An arginine near the start of the target, a PRD domain-containing protein, is the most distinctive residue of this site: its helix presents it to charged, polar and hydrophobic side chains of a nanobody at once. All structures and effects on binding here are a computational model's presumably reasonable guesses, not measurements.

Target: MQRFEILYQAKMIDKPVLHLISQLRQQLLQSGIDCKMSQVEMLLTHLAMALMRIRQNNIETVGLDAQSMQEIQSSEVYPQLLAYHHNMLALIQAEFPDLVIPESENSYLIANWYSLSLIRADCFKPIVLS

Starting nanobody: QVQLQESGGGLVQAGGSLRLSCKASGITFRLYEMTWYRQAPGKERELVALIASNGVGKTVDSVKGRFTISRDNVQNTVYLEMNNLKPEDTAVYYCNANDSSKYLFYWGQGTQVTVSS

In silico complex, binder last:
């Protein structure tokens, strides 16, 4: 959390975003994702900054290219990636009930999950109970 | 091609000082958050210091008062000034550039810092 306290003190993020990041971080830890990983910190940073852009009406207007999105969607980790992504969207909706995530920004958030999956594929494959 | 080139590491006695540099190319440097991480043998990589794109820099508590992060947006370089070095500061120090507007981030190759007692 020190990274996000620094970003808050630097006025790059605000208190509601800091609170949401703390909640998501706890959920990731409960799901077995080590939140000390630098890749997890990058994902949380990109989310925090995306939320600030969206709330300030200063969005990325061009999303992830179609070929990159096709690669992500055809990945064997995509079902679990979407589960993490949807849980994140639920936290966002709880904190910001009226916020709409533009598809351009949504595509980059999905790319962040994919980037994490390249480092921790073990966390993105369903555990089959035998 | 994005490149981050760290320099300024080496061997120093406890109580000594070092200045690490990380020169970036292939990015719009002033828009990037720049970070120093370190990794000691057998330990996880850990945050040391961060400087936001607006120029506000901070360190983690364990190095507060001893380390200072700064940036030069003309030279596309981030610095870590390390004073009163201790043996526990021994690690490989990594530069990180984060495009906080999208999903990309980049790592340098690392520079070794060794603090002898």
């Amino acid at each position: 959390m020190q990274r996000f306290e620094i970003l808050y003190q630097a006025k790059m993020i605000d208190k509601p975003v800091l609170h949401l990041i703390s909640q998501l971080r706890q959920q990731l830890l409960q799901s077995g994702i080590d939140c000390k990983m630098s890749q997890v910190e990058m994902l949380l940073t990109h989310l925090a900054m995306a939320l600030m852009r969206i709330r300030q009406n200063n969005i990325e207007t061009v999303g992830l290219d179609a070929q990159s999105m096709q690669e992500i969607q055809s990945s064997e980790v995509y079902p679990q990636l979407l589960a993490y992504h949807h849980n994140m969207l639920a936290l966002i909706q709880a904190e910001f009930p009226d916020l709409v995530i533009p598809e351009s920004e949504n595509s980059y958030l999905i790319a962040n999950w994919y980037s994490l999956s390249l480092i921790r594929a073990d966390c993105f494959k369903p555990i089959v109970l035998s | 091609q994005v490149q981050l080139q760290e320099s300024g590491g080496g061997l120093v006695q406890a109580g000594g000082s070092l200045r690490l540099s990380c020169k970036a190319s292939g990015i719009t440097f002033r828009l990037y958050e720049m970070t120093w991480y370190r990794q000691a043998p057998g330990k996880e990589r850990e945050l040391v210091a961060l400087i936001a794109s607006n120029g506000v820099g901070k360190t983690v508590d364990s190095v507060k008062g001893r380390f200072t992060i700064s940036r030069d947006n003309v030279q596309n370089t981030v610095y870590l000034e390390m004073n009163n070095l201790k043996p526990e500061d021994t690690a490989v120090y990594y530069c990180n550039a984060n495009d906080s507007s999208k999903y990309l981030f980049y790592w340098g190759q690392g520079t070794q810092v060794t603090v002898s007692s």

Numbering is sequential along each chain, not an antibody scheme. The binder's CDR1, CDR2 and framework surround that arginine, Arg3, while CDR3 lies across the target's Met42, His46, Arg53 and Tyr108. Each round modifies the template, the best design so far, beginning with this nanobody.

## Round 1: Position 58

After replacement of lysine 58 with tyrosine, the binder is predicted to hold the target far more loosely than the template does. Lys58, in CDR2, rests against the target's Ile6. The variant has no reliable modelled placement, so crowding by the ring is only a possibility.

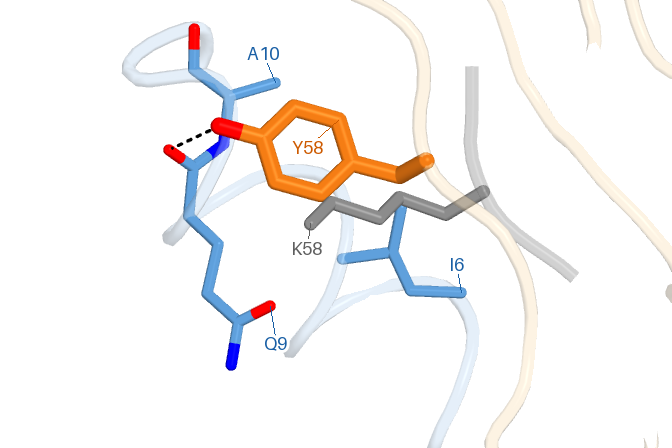
Lysine 58 (gray) to tyrosine (orange), with the target's Ile6, Gln9 and Ala10 (blue). Only one of the repeated predictions is pictured each time, with dashes for its possible hydrogen bonds; the description keeps to bonds found in a majority of the models.

## Round 2: Positions 99 and 100

The variant combining aspartate 99 to tryptophan and serine 100 to proline performs worse than the template in prediction. The original CDR3 residues hydrogen-bond through their backbones to the target's His46 and Arg53, respectively. Added bulk or proline's rigidity might distort the loop, but the variant's placement is uncertain.

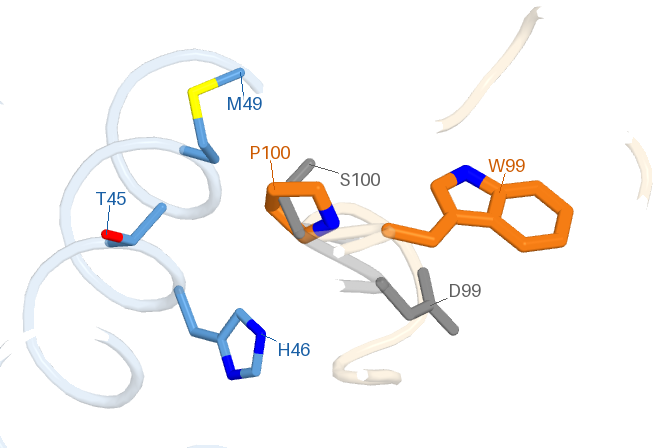
Aspartate 99 to tryptophan and serine 100 to proline, with the target's Thr45, His46 and Met49.

## Round 3: Positions 50 and 53

Judged against the template, leucine 50 to serine with serine 53 to aspartate confers greatly diminished predicted binding. In CDR2, Leu50 covers the target's Arg3 and Ile6, while Ser53 grazes its Met12. Lost hydrophobic contact is a plausible cause, though no dependable complex emerges and neither replacement is isolated.

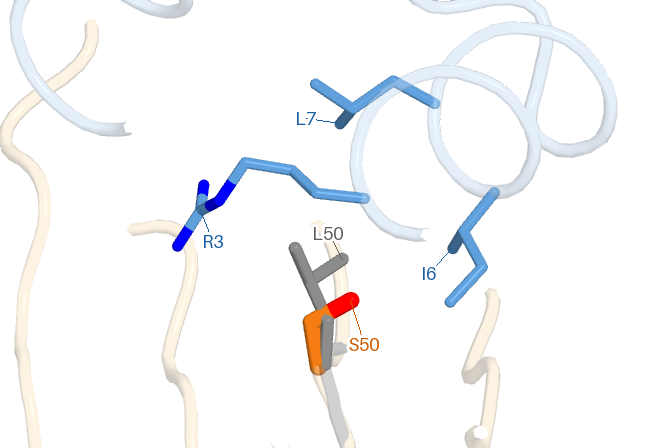
Leucine 50 to serine, overlaid on the earlier pose, with the target's Arg3, Ile6 and Leu7.

## Round 4: Position 58

With lysine 58 changed to glutamate, the binder is expected to grip more tightly, and it becomes the template. Both side chains lie against the target's Ile6. Elsewhere, the binder's Tyr103 gains contacts with target residues His46, Glu105 and Leu109, while its Asn54, Asp99 and Asn98 lose some contact. Shorter length or reversed charge may help; the local contacts do not decide.

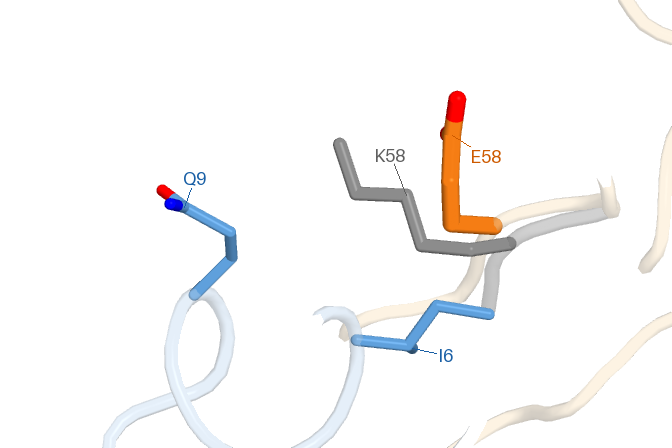
Lysine 58 to glutamate, with the target's Ile6 and Gln9.

## Round 5: Positions 53 and 58

The variant carrying serine 53 to glycine and glutamate 58 to threonine is predicted to perform far worse than the template. The old residues lie by the target's Met12 and Ile6; the new ones cannot be placed reliably. Glycine may loosen CDR2, or branched threonine may fit poorly.

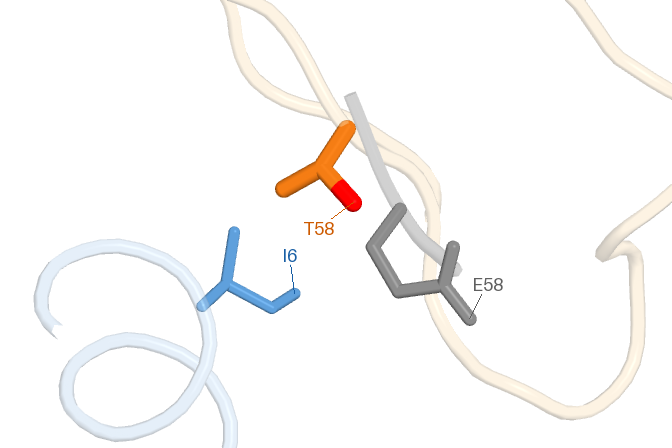
Glutamate 58 to threonine, with the target's Ile6.

## Round 6: Position 103

Relative to the template, tyrosine 103 to glutamate sharply diminishes computed binding. This CDR3 tyrosine nestles against the target's His46, Tyr108 and Leu109 and hydrogen-bonds to its Glu105. The variant's pose is uncertain, but glutamate would remove the ring and bring like charges together.

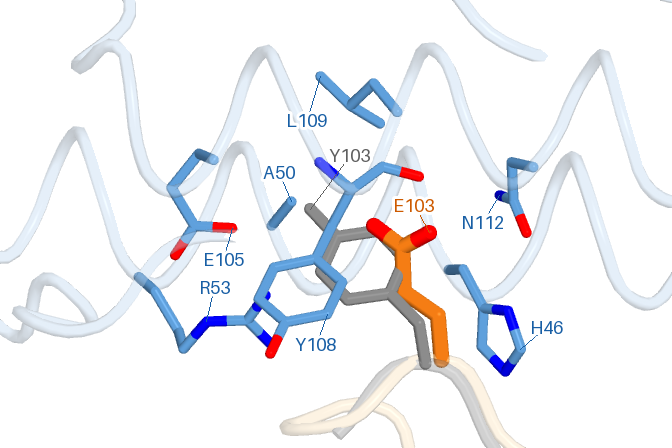
Tyrosine 103 to glutamate, overlaid on the earlier pose, with target residues including His46, Glu105 and Tyr108.

## Round 7: Position 58

After glutamate 58 to glycine, the modelled binder holds on more tightly, and the replacement is kept. Contact with the target's Ile6 nearly vanishes. The binder's Asn98 and Asp99 gain contacts around target His46, while its Tyr103 gives up those acquired in round 4. Relief of crowding may matter more here than touching Ile6.

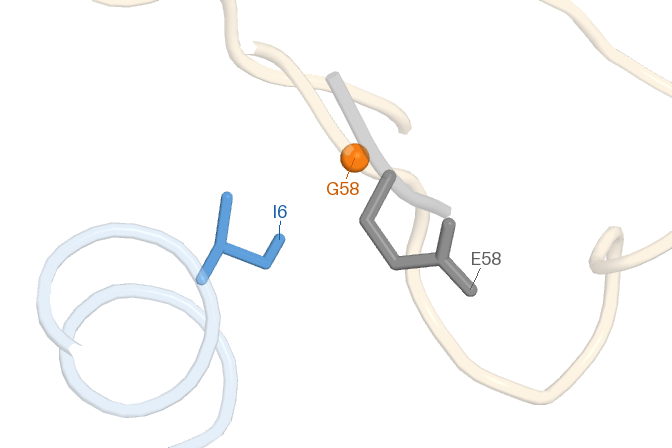
Glutamate 58 to glycine, with the target's Ile6.

## Round 8: Positions 101 and 104

The variant with serine 101 to alanine and leucine 104 to aspartate, both in CDR3, performs better in prediction and becomes the template. Ser101 hydrogen-bonds to the target's Arg53 and Glu60, whereas alanine leans on Arg53. Either residue at 104 only brushes the target's His46, and the binder's Tyr103 recovers its bond to target Glu105. Neither replacement can be credited alone.

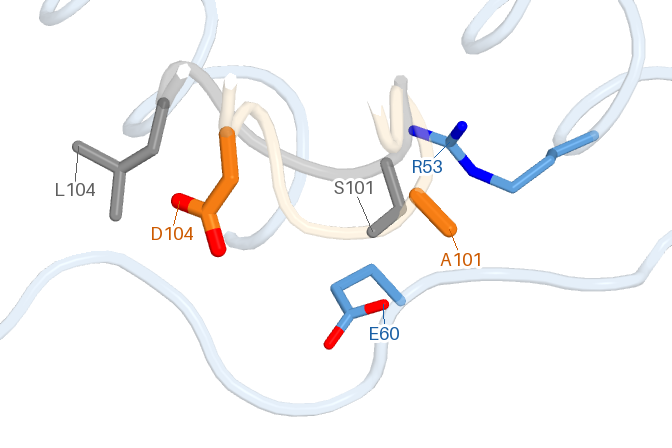
Serine 101 to alanine and leucine 104 to aspartate, with the target's Arg53 and Glu60.

## Round 9: Positions 56 and 105

Judged against the template, valine 56 to phenylalanine with phenylalanine 105 to tyrosine confers improved predicted binding, and both are carried forward. In CDR2, valine meets the target's Ala10, while the larger ring also reaches Gln9. In CDR3, either aromatic residue lies on the target's Met42 and His46. Wider helix coverage may explain the gain, but the added hydroxyl could contribute.

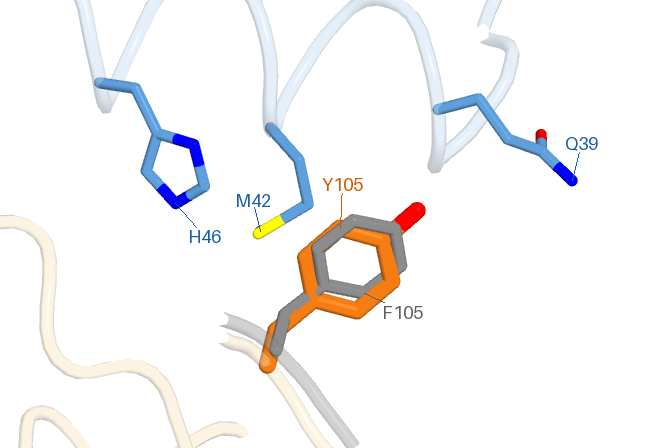
Phenylalanine 105 to tyrosine, with the target's Gln39, Met42 and His46.

## Round 10: Position 58

After glycine 58 to glutamate, the binder is predicted to hold more loosely than the template does. Glutamate restores contact with the target's Ile6, but the binder's Ala101 no longer rests on target Arg53. The preference for glycine thus persists in a changed background.

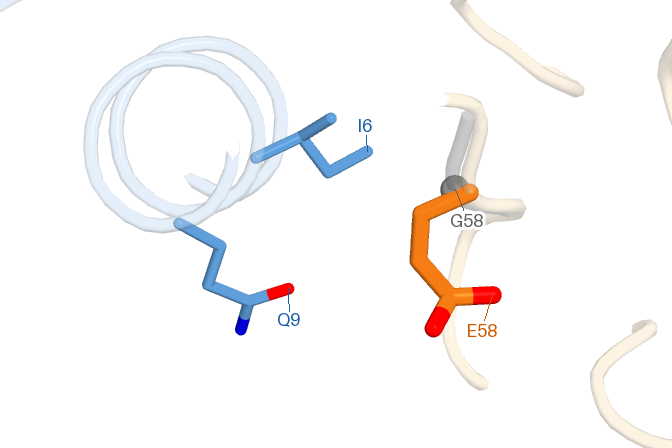
Glycine 58 to glutamate, with the target's Ile6 and Gln9.

## Round 11: Position 103

The tyrosine 103 to phenylalanine variant is computed to perform far worse than the template. Without its hydroxyl, the ring cannot bond to the target's Glu105 and leaves His46, Tyr108 and Leu109 for Asn112 and Ser115. The binder's Asn98 and Tyr105 also lose contacts with His46, suggesting that the hydroxyl helps position the whole loop.

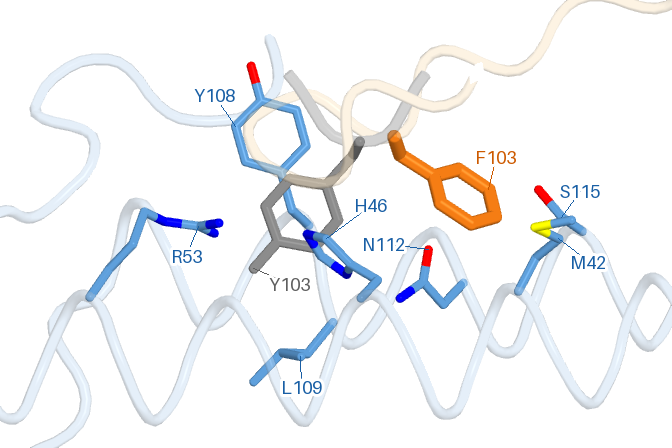
Tyrosine 103 to phenylalanine, with target residues including His46, Tyr108, Asn112 and Ser115.

## Round 12: Positions 56 and 103

Compared with the template, phenylalanine 56 to asparagine with tyrosine 103 to serine diminishes predicted binding. Asn56 hydrogen-bonds to the backbone of the target's Ala10 but misses Gln9, and Ser103 trades tyrosine's contacts for a bond to target Asn112. The new hydrogen bonds apparently do not repay the lost aromatic surface.

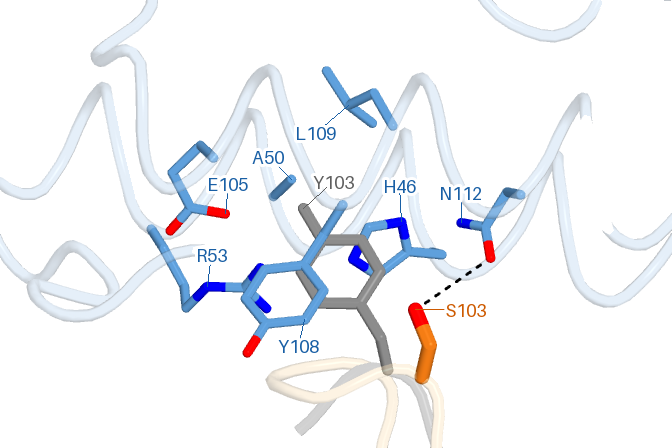
Tyrosine 103 to serine, with target residues including Glu105, Tyr108 and Asn112.

## Round 13: Position 54

With asparagine 54 changed to proline, the expected grip is much looser than the template's. This CDR2 asparagine hydrogen-bonds to the backbone of the target's Ala10. Proline, which cannot donate a hydrogen bond, makes no lasting contact and may also reshape the turn.

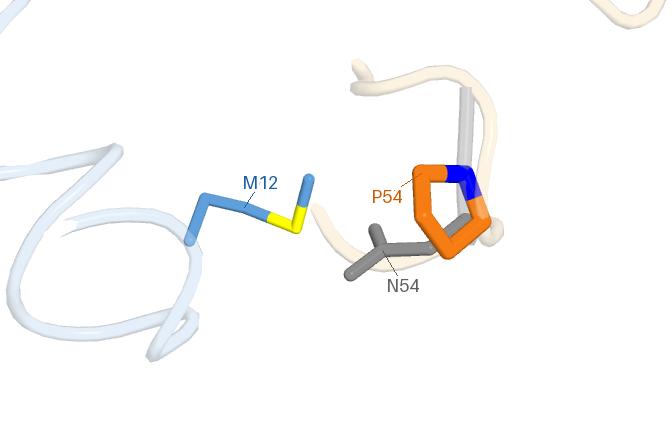
Asparagine 54 to proline, the old binder overlaid on the new pose, with the target's Met12.

## Round 14: Position 103

The tyrosine 103 to lysine variant performs far worse than the template in prediction. Lysine still lies along the target's His46 and Tyr108 but loses Leu109 and Glu105. Instead of pairing with that glutamate, its positive charge sits near the target's Arg53, where repulsion is likely.

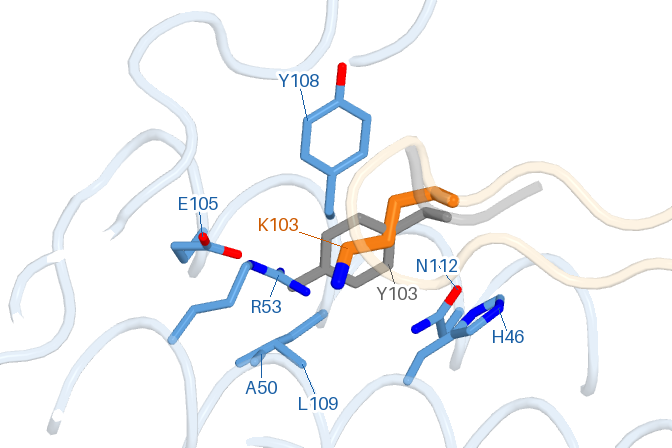
Tyrosine 103 to lysine, with target residues including His46, Arg53, Glu105 and Tyr108.

## Round 15: Position 100

Judged against the template, serine 100 to arginine confers much weaker modelled binding. Arginine keeps the contact with the target's Met49 and the backbone bond to Arg53, but exchanges His46 for Met12. The binder's Tyr103 loses target His46 and Glu105, so the long side chain may displace CDR3.

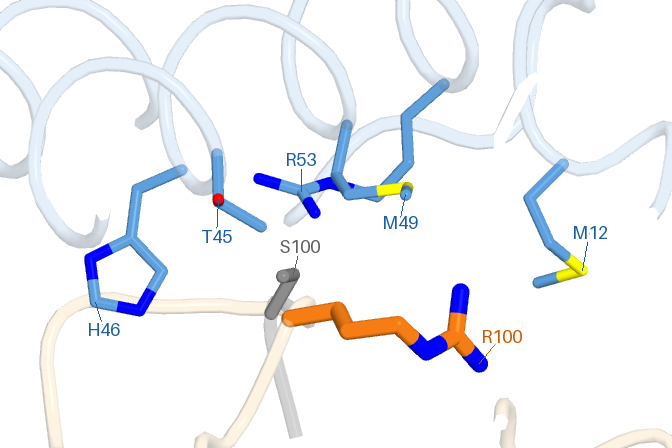
Serine 100 to arginine, with target residues including Met12, His46, Met49 and Arg53.

## Round 16: Position 33

After glutamate 33 to leucine, the binder is predicted to hold far more loosely than the template does. Glu33, in CDR1, forms a salt bridge with the target's Arg3. Uncharged leucine cannot, which probably explains why no trustworthy complex appears.

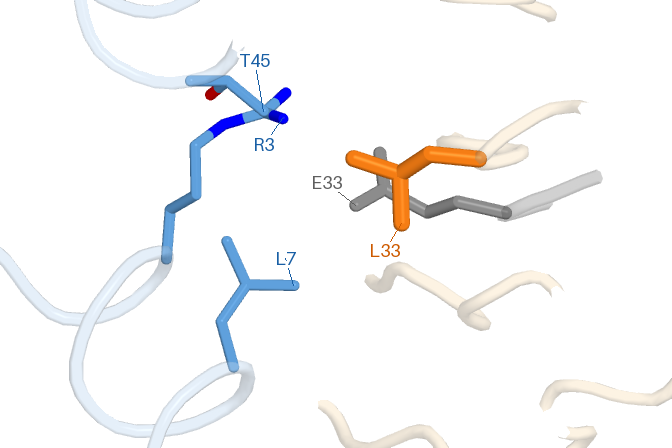
Glutamate 33 to leucine, with the target's Arg3, Leu7 and Thr45.

## Round 17: Positions 56 and 58

The variant pairing phenylalanine 56 to methionine with glycine 58 to tyrosine is expected to perform far worse than the template. Tyr58 covers the target's Ile6 and Ala10, while Met56 fails to keep phenylalanine's hold on Gln9 and Ala10. Either replacement could be responsible, though tyrosine also fares badly in round 1.

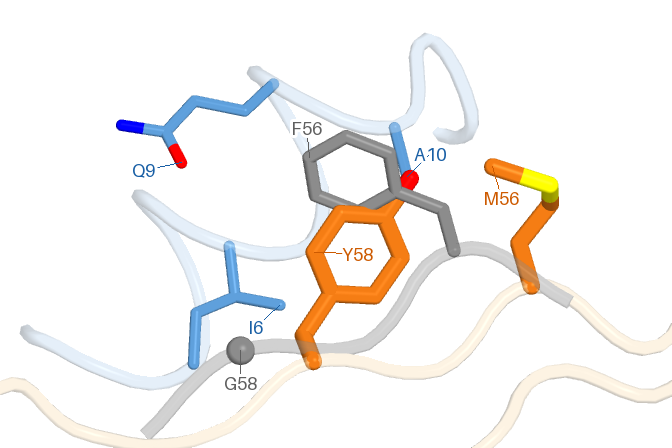
Phenylalanine 56 to methionine and glycine 58 to tyrosine, with the target's Ile6, Gln9 and Ala10.

## Round 18: Position 58

Relative to the template, glycine 58 to leucine greatly diminishes predicted binding. Where glycine skims the target's Ile6, leucine presses on Ile6 and Gln9, but the binder's Tyr37 and Ala101 lose their packing against target Ser38 and Arg53. Bulk here may tilt the nanobody.

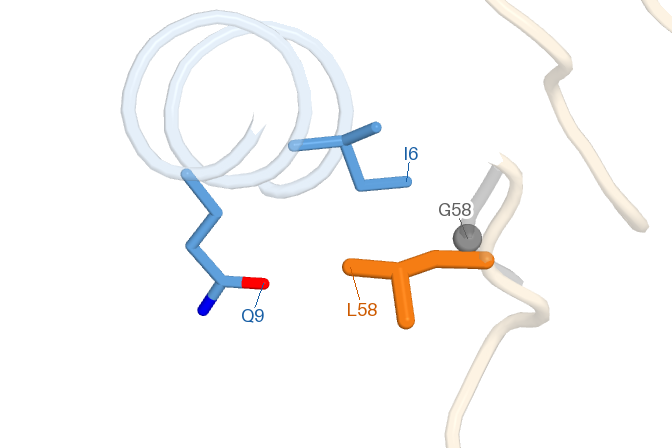
Glycine 58 to leucine, with the target's Ile6 and Gln9.

## The resulting design

The best design is the template from round 9, predicted to bind far better than the start. It carries valine 56 to phenylalanine, lysine 58 to glycine, serine 101 to alanine, leucine 104 to aspartate and phenylalanine 105 to tyrosine.

Final nanobody: QVQLQESGGGLVQAGGSLRLSCKASGITFRLYEMTWYRQAPGKERELVALIASNGFGGTVDSVKGRFTISRDNVQNTVYLEMNNLKPEDTAVYYCNANDSAKYDYYWGQGTQVTVSS

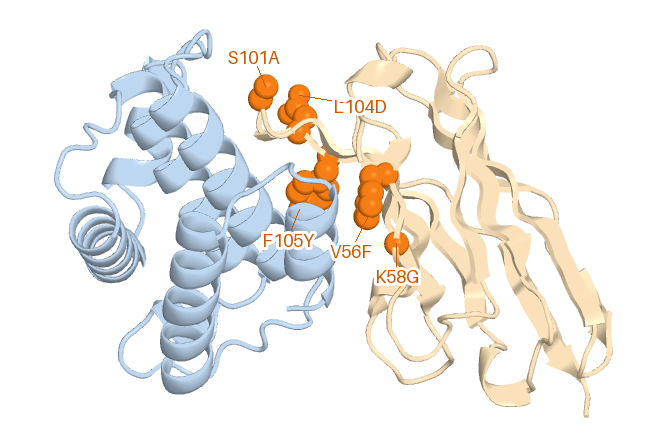
The final complex, with the target pale blue, the binder pale orange and side chains differing from the start as orange spheres.

Around the target's Arg3, the predictions favor an acidic partner at binder position 33 and probably hydrophobic cover at 50, supported by the untested framework residues Tyr37 and Leu47. By the target's Ala10, they favor hydrogen-bonding asparagine at 54 and, on the evidence of paired replacements, an aromatic ring at 56. At 58, glycine leads, flexible glutamate and lysine follow, and aromatic or branched side chains are best avoided despite any contact they add.

Around the target's His46 and Arg53, the predictions favor small binder residues at 100 and 101, with a ring retained at 105 and, most clearly, tyrosine at 103, which offers both a flat surface and a hydroxyl for the target's Glu105. They disfavor either charge at 103, loss of its hydroxyl, bulk at 100, and proline where the binder's loops hydrogen-bond to the target.